# A nanobody interface with a YlbF family regulator

The starting design was a 112-residue nanobody (VHH), modelled against the helical surface of its target, a YlbF family regulator. All structures and binding effects described here were predicted by computation, and none was measured.

Target sequence: MIVTEHLFAIEDQTECLISALLESDAVQNYKETKKAMYASAEVAQLQKAFLEAKSAFERVEAYGIHAPDFREKQRALRKAKRALDLNEIVANYRFAETNVQTLLDTIGLKIAQLISEDIKVDAGNPFFERGKKHSGCGGSCHAS

Starting nanobody: EVQLVESGGGLVQAGGSLRLSCVASGITISDHILAWYRQPPGNERDWVATIIDGFTLYADSVKGRFTVSRDNAKNTLYLQMNSLEPEDTATYYCWDFETIIWGQGTLVTVSS

The two are predicted to dock like this:
Amino acid sequence: MIVTEHLFAIEDQTECLISALLESDAVQNYKETKKAMYASAEVAQLQKAFLEAKSAFERVEAYGIHAPDFREKQRALRKAKRALDLNEIVANYRFAETNVQTLLDTIGLKIAQLISEDIKVDAGNPFFERGKKHSGCGGSCHAS
Amino acid sequence: EVQLVESGGGLVQAGGSLRLSCVASGITISDHILAWYRQPPGNERDWVATIIDGFTLYADSVKGRFTVSRDNAKNTLYLQMNSLEPEDTATYYCWDFETIIWGQGTLVTVSS
Repeated sequence: MIVTEHLFAIEDQTECLISALLESDAVQNYKETKKAMYASAEVAQLQKAFLEAKSAFERVEAYGIHAPDFREKQRALRKAKRALDLNEIVANYRFAETNVQTLLDTIGLKIAQLISEDIKVDAGNPFFERGKKHSGCGGSCHAS
Repeated sequence: EVQLVESGGGLVQAGGSLRLSCVASGITISDHILAWYRQPPGNERDWVATIIDGFTLYADSVKGRFTVSRDNAKNTLYLQMNSLEPEDTATYYCWDFETIIWGQGTLVTVSS
């Protein structure tokens, strides 16, 4: 693939967009809820209980319903997972994570679309403004 | 031919409000990632606000005072600016991610 000035411009636009996203409410809320989750002793205990129940179930899983304790271990795992997932701090983190993931997925699709359209543009590429003519954000959008 | 044309700038007293418009022609911007940037006199261009589908994102310096919105029927991006401060004085630019196009800007001057 031949790199063009238009592809450099796409790269600069993407850096501006990602810089704005990283400074946004969505990412700040994600960072704050993640920090709160890691600082919570309650969440740490729920996670420990979940991992212990998961390990206990995995030891019997291969034998299926015929293993002694299979249903007991399965029920304990589900209960521990529910207790973790219903915790308010964990729920806030997961909601914030989903919002950021949705933003990233949307941006990724648009970037892929833009790159695909540029590849279809021939050697007679359109004259386009560059540098101070607002063609990029490398120096003018604080993405530097 | 694709163009973004900003309007609505002018002189306003501190504490006042303005609404900027960015009219797009030659494209339909309904599904585009769109933003406002501003360039204060003698300074680099700063990010102000972005709209992505149903999300609106703001720089800390304008959050709670500025609102970005889009009217698909008019093919227009808006920036509602409230509680303006002298530090908001800048040329405001409309930006379309997908077309790699900027508008020519509209000057906002906030006096004390």

Residues are numbered sequentially along each chain, without an antibody numbering scheme.

In CDR3, F97 lay against target Q13, L17, I111 and L114, and I100 covered target H6, A9, I10 and Q13. W95 formed a hydrogen bond to target Q13, and E98 a salt bridge to target K110. CDR1 met the same lysine through the backbone of D31 and the side chain of I33, which also touched target L17.

In CDR2, I52 rested on target L103, T106 and I107, F55 on target N99, T102 and L103, and L57 on target S24. From the framework, W47 and W102 reached target A20 and C137, respectively, and K63 paired with target D25. Each variant was built from, and compared with, the best design up to that point, called the parent.

## The CDR2 edge and the CDR3 aromatics

With L57V, the modelled interface deteriorated sharply. L57 had rested against target S24, whereas the variant could not be placed on the target with confidence. Valine is hydrophobic like leucine but shorter and branched nearer the backbone, so the position may have depended on leucine's reach and shape.

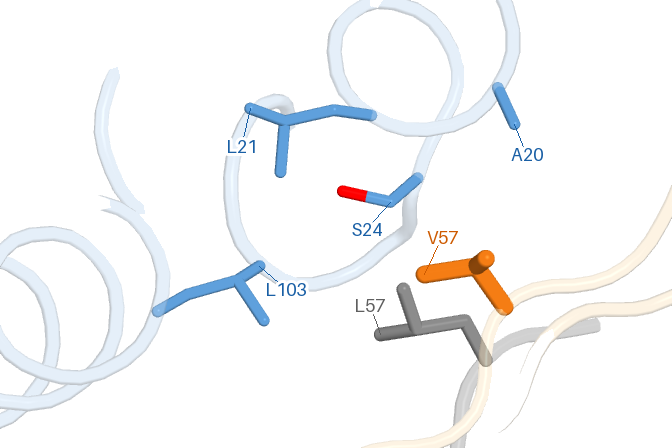
L57V near target A20, L21, S24 and L103, with the old side chain in grey, the new one in orange and target residues in blue. Only one of the repeated predictions is pictured each time, with dashes for its possible hydrogen bonds; some don't hold up in repeat predictions, and the text doesn't count them.

F97L caused the modelled interface to deteriorate. The phenylalanine had spanned target Q13, L17, I111 and L114, but no reliable binding geometry emerged with leucine. A smaller aliphatic side chain probably could not cover this largely hydrophobic patch as a flat ring did.

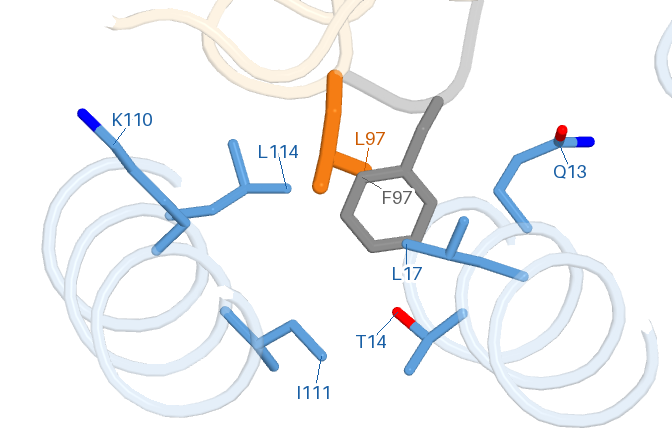
F97L with target Q13, T14, L17, K110, I111 and L114.

When D53L, W95Q and F97Y were combined, the modelled interface improved. D53 had only grazed target T106, while L53 settled against it, offering a nonpolar partner for the threonine methyl group. Q95 kept the hydrogen bond to target Q13 without the packing of the tryptophan. Y97 lost contact with target I111 but retained Q13, L17 and L114, and it both touched and hydrogen-bonded to target T14.

Tyrosine plausibly suited a hydrophobic patch with a polar rim, although the share of each mutation was not separated. This variant became the parent.

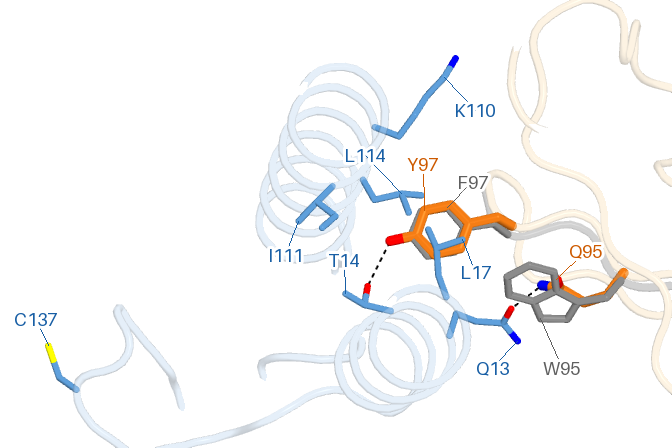
F97Y and W95Q among target Q13, T14, L17, K110, I111, L114 and C137.

The modelled interface deteriorated greatly with L57N. In place of the leucine contact with target S24, there was no dependable model of the complex. Asparagine is close to leucine in size but polar. Together with the valine result, this suggested that the position needed both length and hydrophobicity.

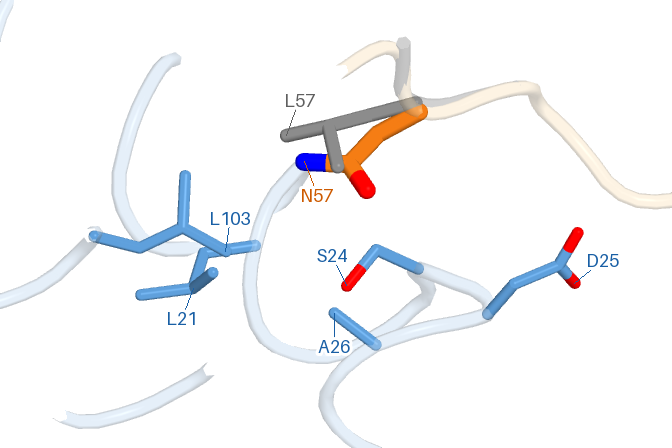
L57N laid onto the parent's pose, near target L21, S24, D25, A26 and L103.

F55D, L57Q and I100L together made the modelled interface deteriorate severely. The complex became too uncertain for new contacts to be assigned. A carboxylate had replaced the ring lying on target N99, T102 and L103, an amide had replaced the leucine beside target S24, and the side chain over target H6, A9, I10 and Q13 had changed its branching. The loss of two hydrophobic CDR2 residues was a plausible cause, but no mutation was isolated.

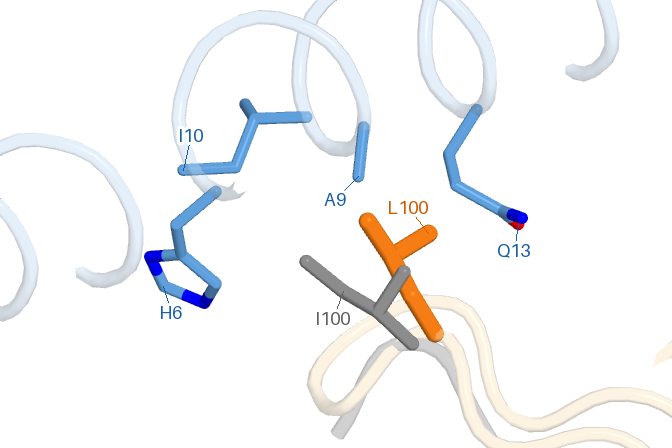
I100L laid onto the parent's pose, beside target H6, A9, I10 and Q13.

## Around the target lysine and the neighbouring helical surface

E98D improved the modelled interface. Like the glutamate, D98 lay against target K110 and formed a salt bridge with it, but the nanobody shifted on the target. Aspartate carries the same charge on a shorter, less flexible side chain, which may have favoured the new seating, though the unchanged contacts did not themselves explain the gain. D98 was carried forward in the new parent.

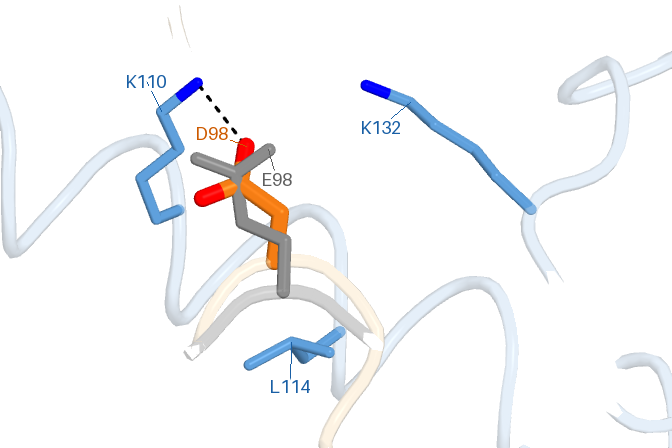
E98D with target K110, L114 and K132.

For I52V, L53H and T99W in combination, the modelled interface deteriorated markedly. I52 had contacted target L103, T106 and I107, L53 had contacted target T106, and T99 had merely brushed target H6 and L114. The variant had no trustworthy placement. Trimming the isoleucine, making position 53 more polar or introducing a bulky indole could each have disturbed the fit.

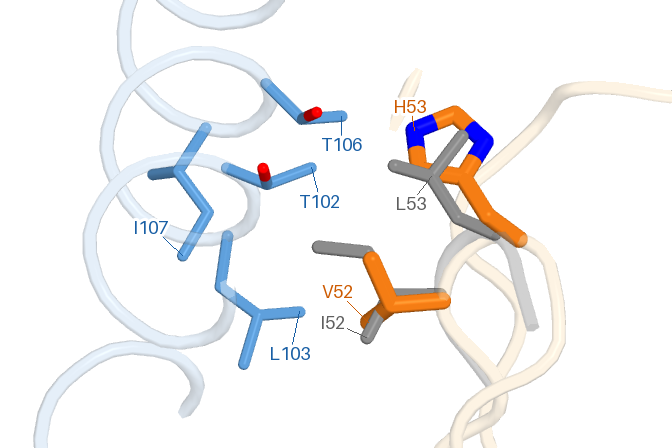
I52V and L53H laid onto the parent's pose, against target T102, L103, T106 and I107.

A variant carrying Y97F, T99I and I100P saw the modelled interface deteriorate. F97 added contact with target I111 but could not form the hydrogen bond to target T14, and I99 only skimmed target L114. Whereas I100 had covered target A9, I10, Q13 and L114, proline reached just A9 and Q13. The nanobody moved, with Q95 gaining packing against target Q13 and W102 losing it. Reduced hydrophobic cover and a constrained backbone at position 100 offered one explanation, and the lost hydrogen bond another.

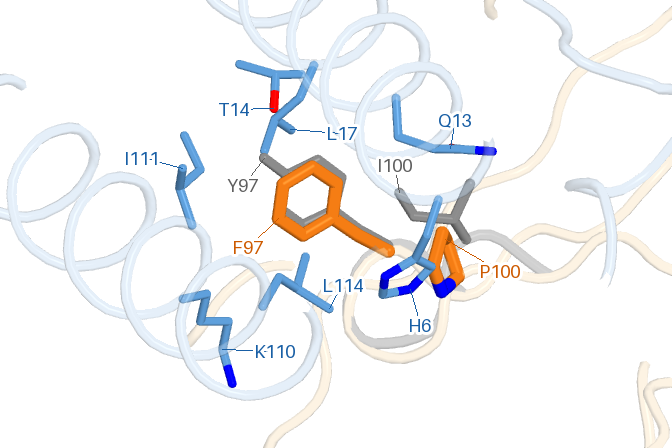
Y97F and I100P, with the parent laid onto the new pose, near target H6, Q13, T14, L17, K110, I111 and L114.

Combining I52V, F55L and Q95H led the modelled interface to deteriorate steeply. No convincing complex was predicted. Both CDR2 mutations reduced side chains that met target L103, while the histidine replaced a glutamine that, in this parent, lay only lightly against target Q13. Thinner cover of target L103 may have been responsible, although I52V had again appeared only alongside other mutations.

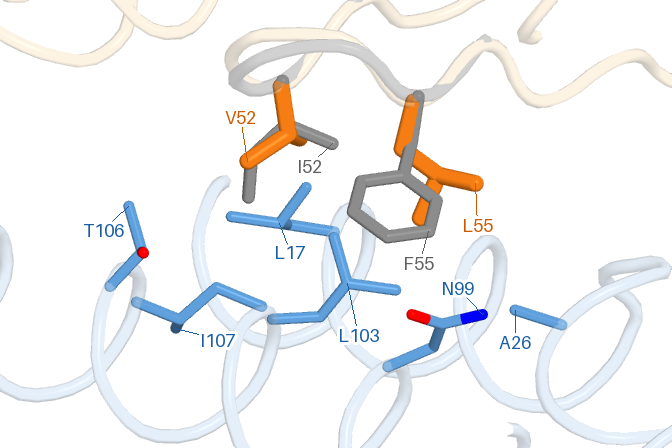
I52V and F55L laid onto the parent's pose, with target L17, A26, N99, L103, T106 and I107.

The modelled interface deteriorated heavily when F55W, Q95T and D98Q were introduced. The position of the nanobody was left unresolved. Glutamine at 98 could not supply the charge for the salt bridge to target K110, and tryptophan may have been too large for the site of F55 on target N99 and L103. Threonine replaced a residue with only marginal contact to target Q13. These effects could not be disentangled.

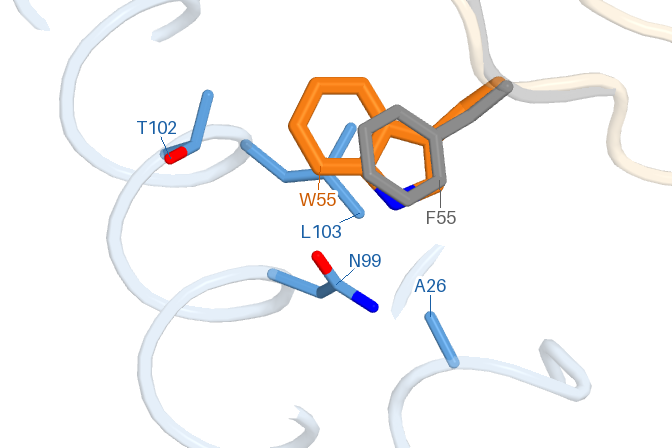
F55W laid onto the parent's pose, near target A26, N99, T102 and L103.

T99I alone left the modelled interface essentially unchanged, and the parent was retained. Threonine had glanced off target H6 and L114, and isoleucine stayed at the fringe of L114 despite a shift in pose. The added hydrophobicity apparently found little to bury. This made T99I a less likely cause of the earlier decline with Y97F and I100P.

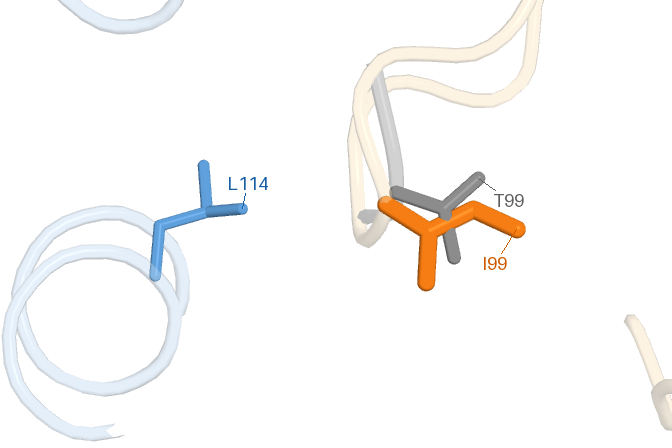
T99I beside target L114, with the parent laid onto the new pose.

After D98S, the modelled interface deteriorated. The packing and salt bridge between D98 and target K110 gave way to faint contacts with target K110 and L114, and the nanobody shifted. Serine is short and uncharged, so this single mutation supported a role for an acidic partner to the lysine.

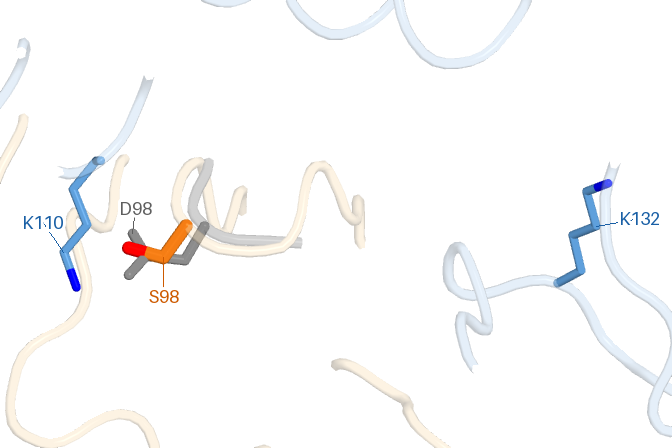
D98S with target K110 and K132.

## CDR1 and the ring-bearing positions

D31Q made no appreciable difference to the modelled interface and was not kept. Glutamine preserved the hydrogen bond to target K110 that the aspartate had made. Because this bond came from the nanobody backbone, the side-chain charge at position 31 appeared dispensable, unlike that at position 98.

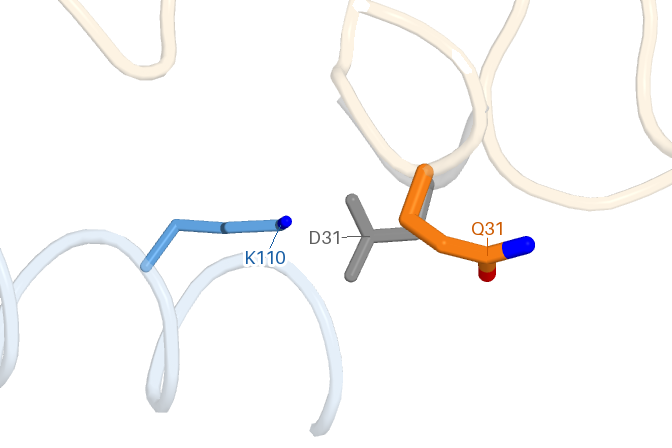
D31Q next to target K110.

With F55Y, Y97F and I100L, the modelled interface held roughly steady, so the parent remained. Y55 kept the contacts with target N99 and L103 and added a hydrogen bond to N99. F97 exchanged the hydrogen bond to target T14 for contact with target I111. L100 covered target A9, I10, Q13 and L114, just as isoleucine had.

These conservative mutations may each have been neutral, or may have offset one another. Their tolerance pointed towards proline as the likelier problem in the I100P variant, without proving it.

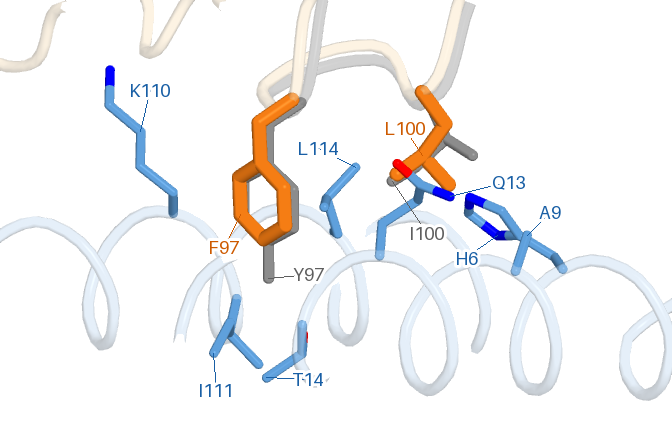
Y97F and I100L among target H6, A9, Q13, T14, K110, I111 and L114.

D31K, D98E and I100L together caused the modelled interface to deteriorate substantially. The variant had no well-defined position on the target. Leucine at 100 had been accommodated in another combination, and glutamate at 98 reversed an earlier gain but had previously supported the salt bridge. The new lysine, at a position whose backbone had bonded to target K110, may have been repelled by that residue, although it was not tested alone.

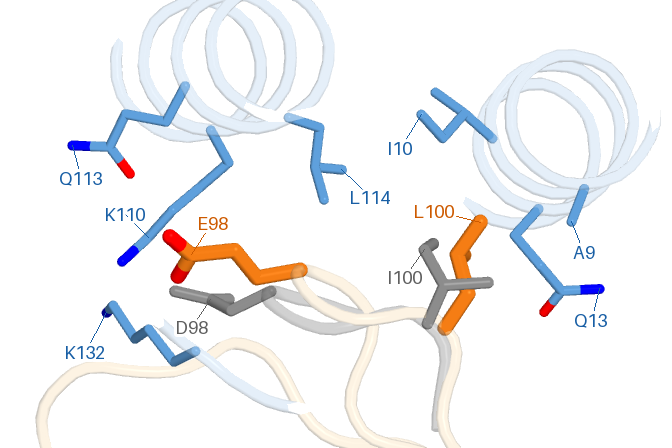
I100L and D98E laid onto the parent's pose, near target A9, I10, Q13, K110, Q113, L114 and K132.

When L34M, T50F and G54Q were introduced, the modelled interface improved. T50 had scarcely reached target L17, whereas F50 lay across target C16, L17 and A20, a nonpolar surface suited to a phenyl ring. Positions 34 and 54 made no consistent target contact before or after. As the pose adjusted, W47 gained contact with target C141 and Y97 gained a backbone hydrogen bond to target Q13, while I33 left target L17 and W102 left target Q13.

The new ring was the most direct explanation, but indirect effects of the other two mutations could not be excluded. All three were kept.

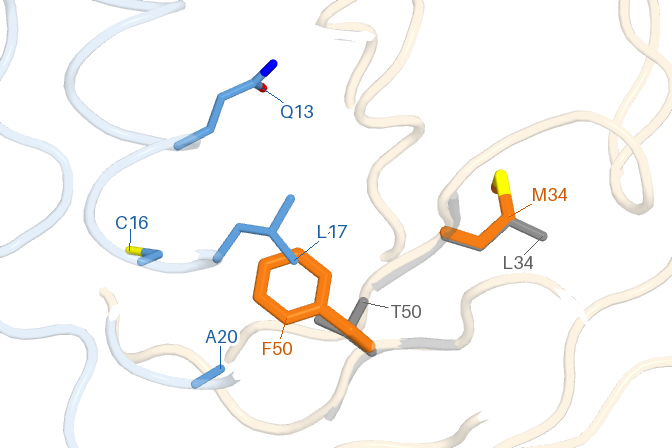
T50F and L34M, with the parent laid onto the new pose, near target Q13, C16, L17 and A20.

## What the target favours

The best design overall carried L34M, T50F, D53L, G54Q, W95Q, F97Y and E98D. Its modelled interface was confidently predicted and had improved greatly over that of the starting nanobody.

Final nanobody: EVQLVESGGGLVQAGGSLRLSCVASGITISDHIMAWYRQPPGNERDWVAFIILQFTLYADSVKGRFTVSRDNAKNTLYLQMNSLEPEDTATYYCQDYDTIIWGQGTLVTVSS

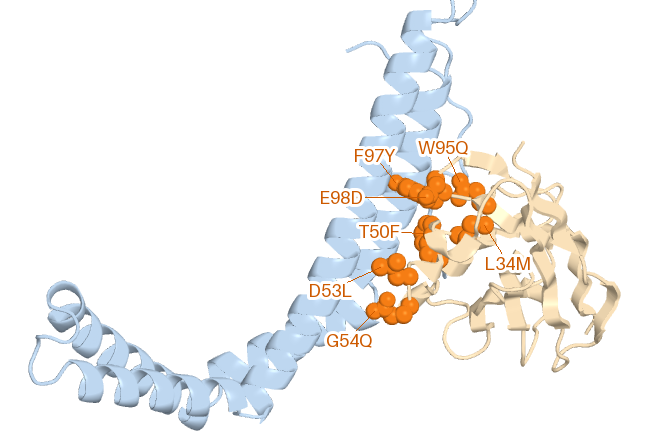
The whole final complex, with the target in pale blue, the nanobody in pale orange and side chains that differ from the start as orange spheres.

The predictions favoured broad hydrophobic cover of the target helices, supported by a few polar contacts. In CDR3, this meant an aromatic ring at 97 over target L17 and L114, with tyrosine also bonding to target T14. Position 98 called for an acid, preferably aspartate, opposite target K110. Isoleucine or leucine suited position 100 over target A9 and I10, and glutamine at 95 could bond to target Q13.

In CDR2, the favoured arrangement had leucine at 57 against target A20, L21 and S24, and phenylalanine or tyrosine at 55 over target N99 and L103. Isoleucine at 52 covered target L103, T106 and I107. Phenylalanine at 50, on target C16, L17 and A20, and leucine at 53, on target T106, each belonged to an improving combination. Positions 31 and 99 accepted glutamine and isoleucine, respectively, without benefit.

Single mutations argued against shortening L57 or making it polar, replacing the ring at 97 with leucine, and removing the charge at 98. With less certainty, since they appeared only in combinations, the predictions also disfavoured valine at 52, aspartate, leucine or tryptophan at 55, proline at 100, and lysine at 31 beside target K110.